The target is a Microcystis toxin of the RelE/ParE family, part of a type II toxin-antitoxin system.

Target sequence: MAYDIWLSLSTRDFLSNLKQDDPETYHKIRDLLPDLSLQREDFKTGAPERIEVFIVNHLKVYYRIIHRLKSIDVIDVIDLRE

Starting binder, a 118-residue nanobody (VHH): QVQLVESGGGMVQPGGSLRLSCAASGFTFSRAAMSWVRRAPGKGPEWVSTINVPAGYTNYADSVKGRFTISRDNAKNTLYLQMNSLKPEDTALYYCAAHLASDPKTHWGQGTQVTVSS

In silico complex, binder last:
Amino acid sequence: MAYDIWLSLSTRDFLSNLKQDDPETYHKIRDLLPDLSLQREDFKTGAPERIEVFIVNHLKVYYRIIHRLKSIDVIDVIDLRE
Amino acid sequence: QVQLVESGGGMVQPGGSLRLSCAASGFTFSRAAMSWVRRAPGKGPEWVSTINVPAGYTNYADSVKGRFTISRDNAKNTLYLQMNSLKPEDTALYYCAAHLASDPKTHWGQGTQVTVSS
Repeated sequence: MAYDIWLSLSTRDFLSNLKQDDPETYHKIRDLLPDLSLQREDFKTGAPERIEVFIVNHLKVYYRIIHRLKSIDVIDVIDLRE
Repeated sequence: QVQLVESGGGMVQPGGSLRLSCAASGFTFSRAAMSWVRRAPGKGPEWVSTINVPAGYTNYADSVKGRFTISRDNAKNTLYLQMNSLKPEDTALYYCAAHLASDPKTHWGQGTQVTVSS
């Protein structure tokens, strides 16, 4: 069963701009987000809703998997080049 | 205190291969995303490759795709970069970088020099 992807408002705005400015990186993020739920076996022990990071090119993506709700919350995206 | 120590650099002829290592300590290695970044003489930093925690997801700069392979051994707290078909433009100081959820700044090693020349 696929997990629902939830984006903060600022993340939604960031990704909308990214789609225009760097579509290849945007598509990498879009394609990888659903796959984050495939790690649920390794992340079930004692720490639900822990904030994790994922790096795509120069972008650091902060996310949280909520297994009980079958959701992935994308909290923030930061450009590591500053 | 995050500590990253790169090794495995050296001089090699064009078309040759090298394997870089980065020994990590002071953080939970298996939960960190890890990158290689290089700096050529007189140039700014250039991102090379990243390996993420989930399922070993990897990304590469276009300039190294098909030639370089990033990998990690979580049991040994070690990050690797296998560099094949090396070119003179790959000459640079190669840095290991760690990205943690608990710390917004990137953590860097001191770098290992790779020199590709005939």

The site spanned a target helix bearing Leu32 and Leu36 and a strand bearing Phe54 and Ile55. Around this hydrophobic patch lay the target's polar Gln39, Asp42, Glu52 and Lys60. Numbering is sequential along each chain and follows no antibody scheme, and every change was made in the binder. All structures and outcomes here were computed, and none was measured in an experiment.

## Design 1: position 103

The change p.Asp103Phe replaced a CDR3 aspartate whose backbone hydrogen-bonded to target Lys60. Relative to the starting binder, it was predicted to be neutral for binding and was not kept. Phenylalanine retained the bond, which suggests that this contact did not depend on the side chain.

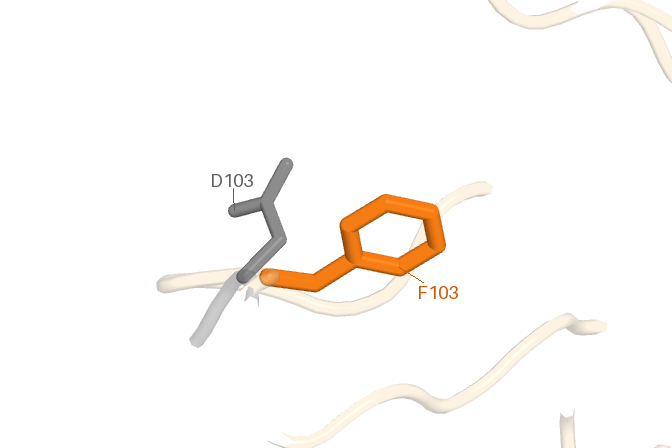
Close-up of p.Asp103Phe, with the old side chain gray and the new one orange; target residues, blue elsewhere, are too distant to appear. Dashes in these pictures mark polar contacts in a single prediction; the description keeps to bonds found in a majority of the models.

## Design 2: position 52

In CDR2, p.Asn52Glu removed an asparagine that lay against target Phe54 and Ile55 and hydrogen-bonded to the Ile55 backbone. With this change, we saw looser predicted binding than at the start. The variant could not be placed reliably, but a longer, charged side chain probably suited this hydrophobic spot poorly.

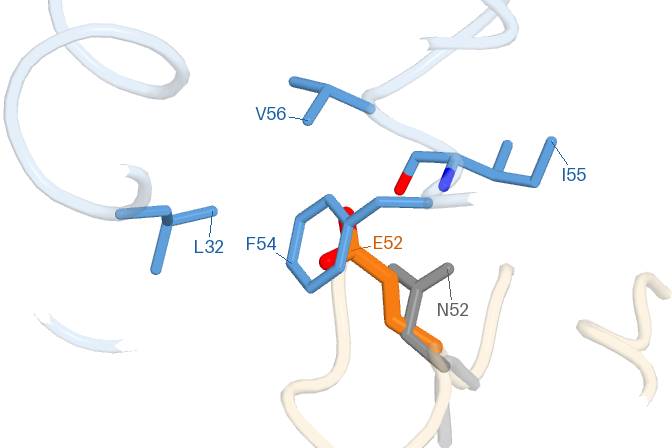
The change p.Asn52Glu, overlaid on the earlier pose beside target Leu32, Phe54, Ile55 and Val56.

## Design 3: positions 31, 33 and 57

This design carried p.Arg31Glu + p.Ala33Phe + p.Tyr57Lys. Binder Arg31 had formed a salt bridge with target Glu52, Ala33 had touched target Ile55, and Tyr57 had met target Leu32, Asp35 and Phe54. Computationally, the variant bound unfavorably compared with the starting binder. No dependable pose emerged, and the effects of altered charge and added bulk could not be separated.

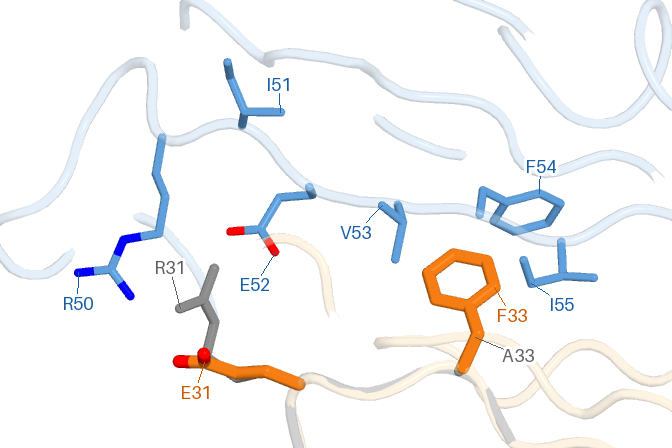
The changes p.Arg31Glu + p.Ala33Phe, overlaid on the earlier pose along target Arg50 to Ile55.

## Design 4: position 57

The change p.Tyr57Ile exchanged the CDR2 tyrosine that rested on target Leu32, Asp35 and Phe54 and hydrogen-bonded to Asp35. Once it was introduced, the nanobody became a far tighter predicted binder and the best design so far. Isoleucine kept only the Leu32 contact. A compact hydrophobic side chain may have fitted the helix better, although the contacts alone did not explain so large a gain.

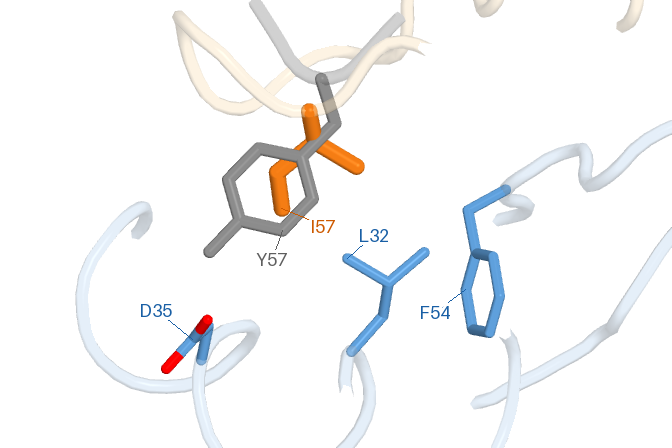
The change p.Tyr57Ile beside target Leu32, Asp35 and Phe54.

## Design 5: positions 52, 57 and 103

The combination p.Asn52Thr + p.Ile57Leu + p.Asp103Tyr altered the residues contacting target Phe54 and Ile55, Leu32, and Lys60, respectively. This binder greatly underperformed the best design so far in predicted binding, and its placement was uncertain. Loss of binder Asn52 was a plausible cause given design 2, but it was not isolated.

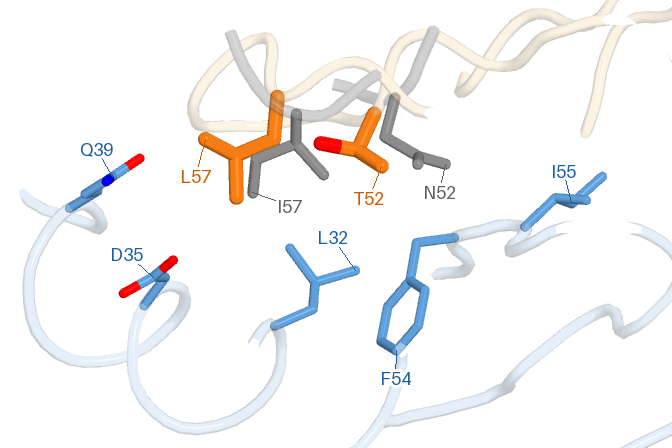
The changes p.Asn52Thr + p.Ile57Leu near target Leu32, Asp35, Phe54 and Ile55.

## Design 6: positions 31 and 52

In p.Arg31Leu + p.Asn52Gln, the binder gave up the arginine paired with target Glu52 and the asparagine bonded to target Ile55. Relative to the best design so far, the pair was predicted to be highly detrimental to binding. No reliable pose was found. Glutamine keeps the amide but is longer and may not have fitted, though the lost arginine could also have mattered.

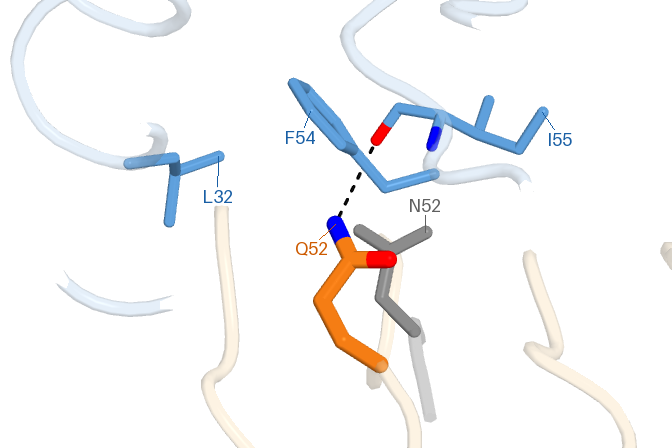
The change p.Asn52Gln beside target Leu32, Phe54 and Ile55.

## Design 7: positions 33, 52 and 57

The changes p.Ala33Asp + p.Asn52Phe + p.Ile57Asp replaced residues that together covered target Leu32, Phe54 and Ile55. With them, we saw far looser predicted binding than for the best design so far. The complex was poorly defined. Placing carboxylates and a bulky ring on this patch was probably costly, since burying a charge strips away its water.

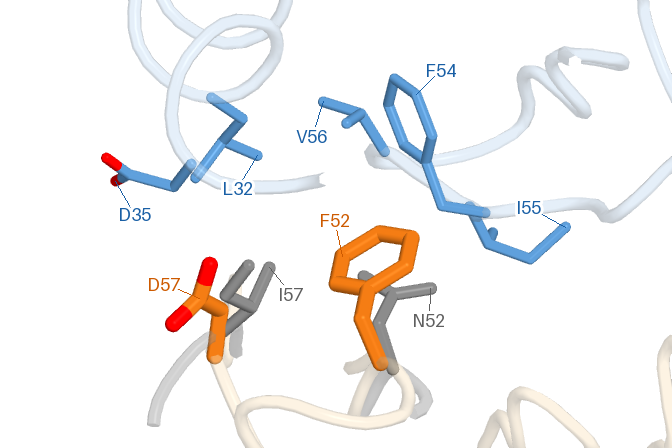
The changes p.Asn52Phe + p.Ile57Asp, overlaid on the earlier pose near target Leu32, Asp35, Phe54 and Ile55.

## Design 8: positions 31 and 33

Both changes in p.Arg31Leu + p.Ala33Ser fell in CDR1. The arginine had paired with target Glu52 while lying near the like-charged Arg40 and Arg50, and the alanine had touched target Ile55. Computationally, this binder bound very unfavorably compared with the best design so far. It had no trustworthy pose, so the lost salt bridge and the added hydroxyl both remained possible causes.

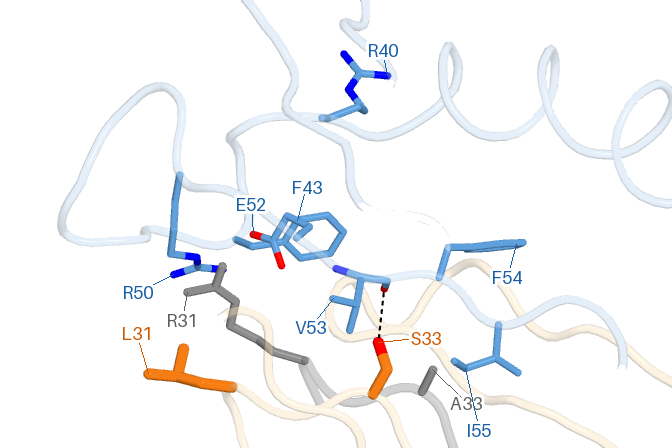
The changes p.Arg31Leu + p.Ala33Ser near target Arg40, Arg50, Glu52 and Ile55.

## Design 9: positions 54 and 99

The pair p.Pro54Arg + p.His99Asp replaced a CDR2 proline that grazed target Leu36 and Gln39 and a CDR3 histidine resting on target Ile55. Once both were introduced, the nanobody became a tighter predicted binder than design 4 and was carried forward.

Binder Arg54 lay along target Leu36 and Gln39, formed salt bridges with Asp42 and Glu52, and hydrogen-bonded to Tyr63. Binder Asp99 kept the contact with target Ile55 and paired with Lys60, while binder Arg31 lost its bridge to target Glu52. Better charge matching probably helped, but neither change was tested alone.

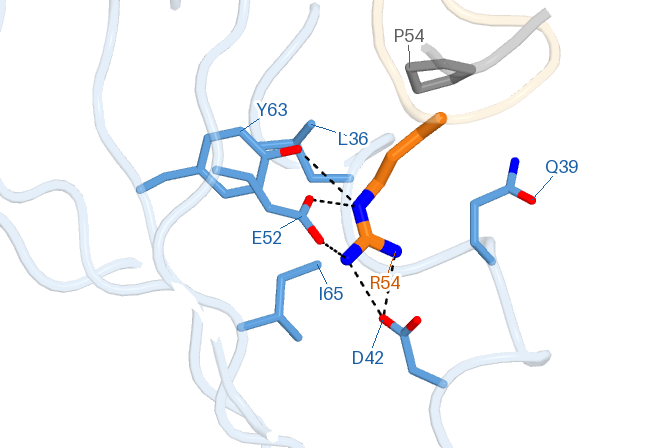
The change p.Pro54Arg among target Leu36, Gln39, Asp42, Glu52 and Tyr63.

## Design 10: positions 57 and 59

Before p.Ile57His + p.Asn59Asp, the isoleucine touched target Leu32 and Leu36, and the asparagine only brushed target Ile55 to Asn57. This binder roughly matched the best design so far in predicted binding and was set aside. Binder His57 still met target Leu32, and Asp59 formed a salt bridge with target Lys28. Lost framework contacts with target Lys28, His58 and Leu80 may have offset that bridge.

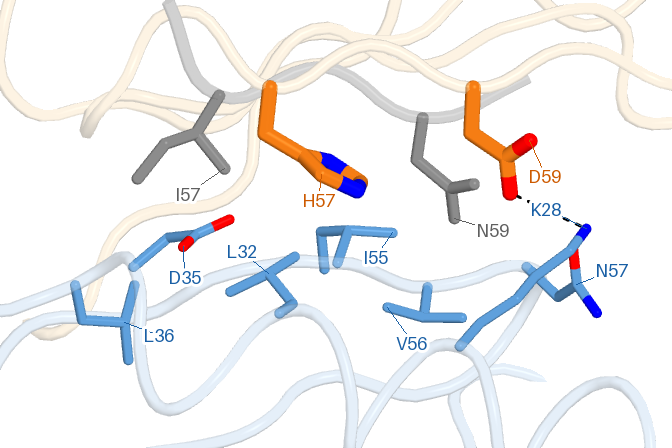
The changes p.Ile57His + p.Asn59Asp near target Lys28, Leu32, Leu36 and Val56.

## Design 11: position 55

The change p.Ala55Ser added a hydroxyl to a CDR2 residue in faint contact with target Gln39. Relative to the best design so far, it was predicted to be strongly detrimental to binding. The serine's backbone gained a hydrogen bond to Gln39, so the contacts did not account for the loss.

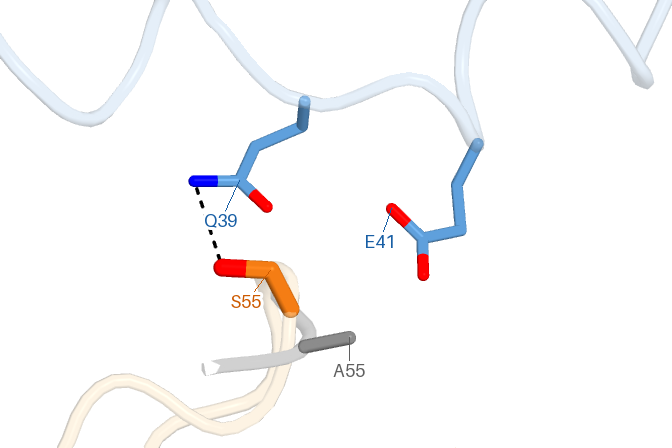
The change p.Ala55Ser beside target Gln39 and Glu41.

## Design 12: positions 32, 52 and 57

This design carried p.Ala32Ser + p.Asn52Ile + p.Ile57Leu. Binder Ala32 had no consistent partner, Asn52 engaged target Phe54 and the Ile55 backbone, and Ile57 touched target Leu32 and Leu36. With these changes, predicted binding was much looser than for the best design so far. The pose was unresolved, and suspicion again fell on replacing the asparagine.

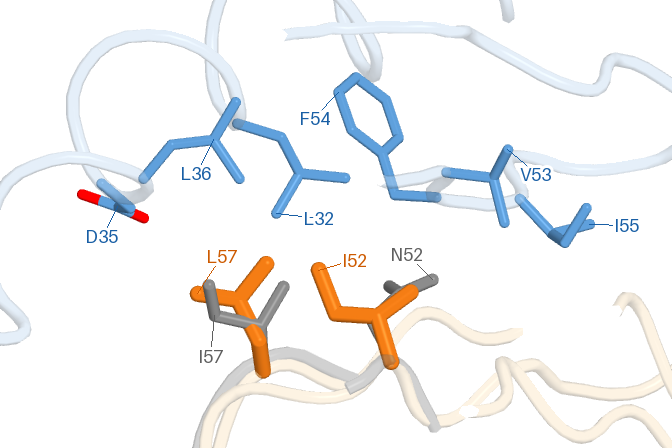
The changes p.Asn52Ile + p.Ile57Leu, overlaid on the earlier pose near target Leu32, Leu36, Phe54 and Ile55.

## Design 13: positions 54, 55 and 56

The set p.Arg54Pro + p.Ala55Gly + p.Gly56Asn replaced the arginine bridging target Asp42 and Glu52, the alanine near target Gln39, and a glycine without a regular contact. Computationally, the variant bound far less favorably than the best design so far and could not be positioned with confidence. Losing the arginine's salt bridges probably contributed, though the loop's shape may also have shifted.

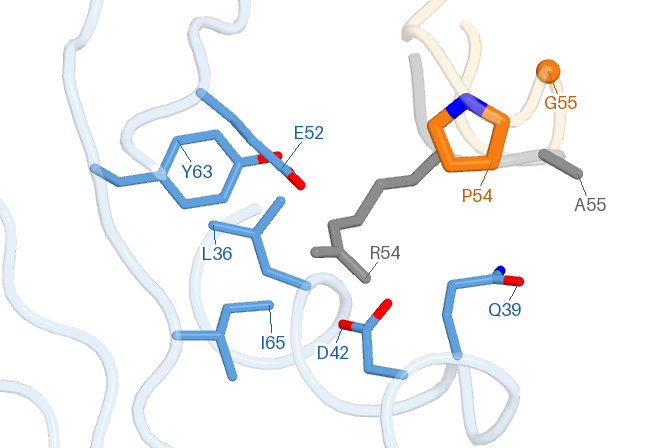
The changes p.Arg54Pro + p.Ala55Gly, overlaid on the earlier pose near target Gln39, Asp42, Glu52 and Tyr63.

## Design 14: position 52

Here p.Asn52Ile alone replaced the residue that touched target Phe54 and bonded to the Ile55 backbone. Once it was introduced, the nanobody became a far weaker predicted binder than the best design so far, with no settled pose. This change could therefore have sufficed for the loss in design 12. Branched, nonpolar isoleucine presumably could not reproduce the small amide's fit against the strand.

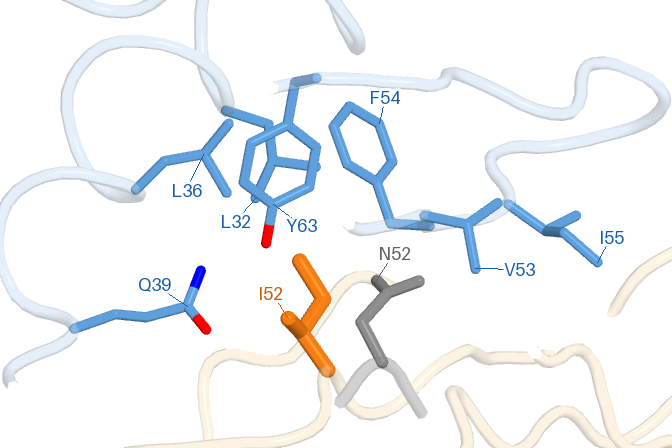
The change p.Asn52Ile among target Leu32, Leu36, Phe54 and Ile55.

## Design 15: position 101

In CDR3, p.Ala101Phe enlarged a residue that sat against target Ile51 and Glu52. This binder fell far short of the best design so far in predicted binding. Its contacts could not be assigned, but the ring may have been too large for a space that suited a methyl group.

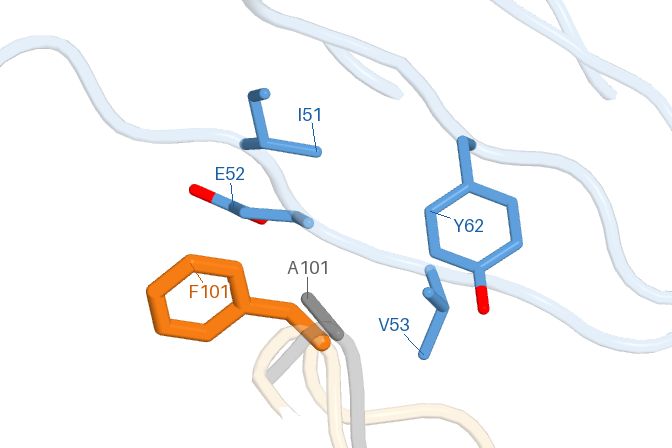
The change p.Ala101Phe beside target Ile51, Glu52, Val53 and Tyr62.

## Design 16: positions 55 and 99

The pair p.Ala55Gly + p.Asp99Ser removed the methyl near target Gln39 and the carboxylate paired with target Lys60. Relative to the best design so far, it was predicted to be neutral and was not kept. Binder Gly55 made no lasting contact, while Ser99 still touched target Ile55 and Lys60, suggesting that the salt bridge was dispensable. The hydrogen bonds from binder Asn52 to target Ile55 and from binder Arg54 to target Tyr63 also disappeared.

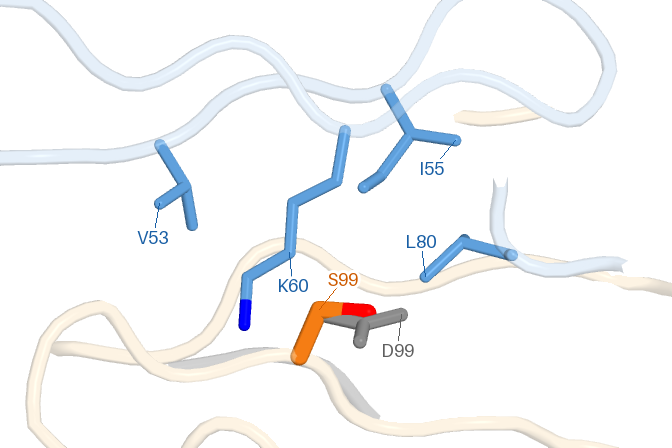
The change p.Asp99Ser near target Val53, Ile55, Lys60 and Leu80.

## Design 17: positions 32, 57 and 100

Before p.Ala32Ser + p.Ile57Leu + p.Leu100Ser, the alanine had no stable contact, the isoleucine met target Leu32 and Leu36, and the leucine's backbone bonded to target Lys60. With these changes, we saw tighter predicted binding than for the best design so far, and all three were kept.

Binder Ser32 still had no regular partner, Leu57 touched target Leu32, and Ser100 preserved the backbone bond, while binder Asp99 lost its salt bridge. These contacts did not explain the gain, and no single change could be credited.

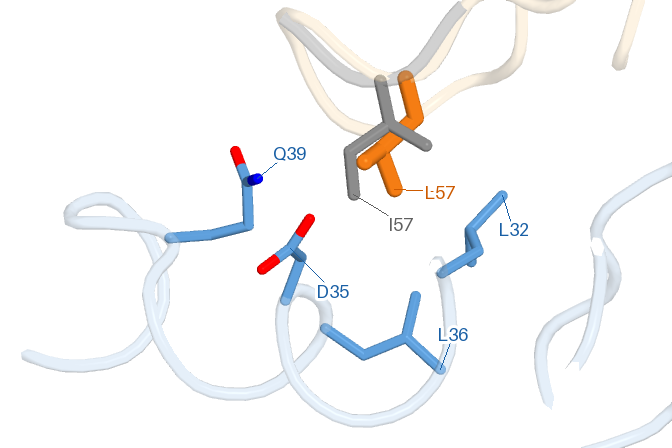
The change p.Ile57Leu beside target Leu32, Asp35, Leu36 and Gln39.

## What the predictions favored

Design 17 was the best overall, carrying p.Ala32Ser + p.Pro54Arg + p.Tyr57Leu + p.His99Asp + p.Leu100Ser. It was predicted to bind far better than the starting nanobody, and its interface was modelled with moderate confidence.

Final sequence: QVQLVESGGGMVQPGGSLRLSCAASGFTFSRSAMSWVRRAPGKGPEWVSTINVRAGLTNYADSVKGRFTISRDNAKNTLYLQMNSLKPEDTALYYCAADSASDPKTHWGQGTQVTVSS

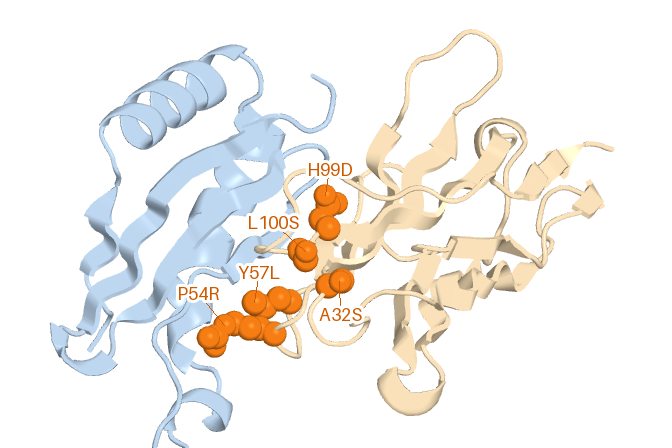
The final complex, with the target pale blue, the binder pale orange and the side chains that differ from the start as orange spheres.

The predictions favored an interface carried by CDR2. They preferred asparagine at binder position 52 against target Phe54 and Ile55, and isoleucine or leucine at 57 against target Leu32. Arginine at 54 reached target Asp42 and Glu52, although its benefit was never isolated. Framework Trp47 and CDR3 extended the interface, with binder positions 100 and 103 holding target Lys60 through their backbones and accepting different side chains. Position 99 accommodated aspartate or serine.

The predictions argued against replacing binder Asn52, since every design that did so fared worse, and against serine at 55 or a bulky ring at 101. Aspartate or lysine at 57 and replacements at 31 or 33 appeared only in combinations that lost ground, so the case for avoiding them was weaker.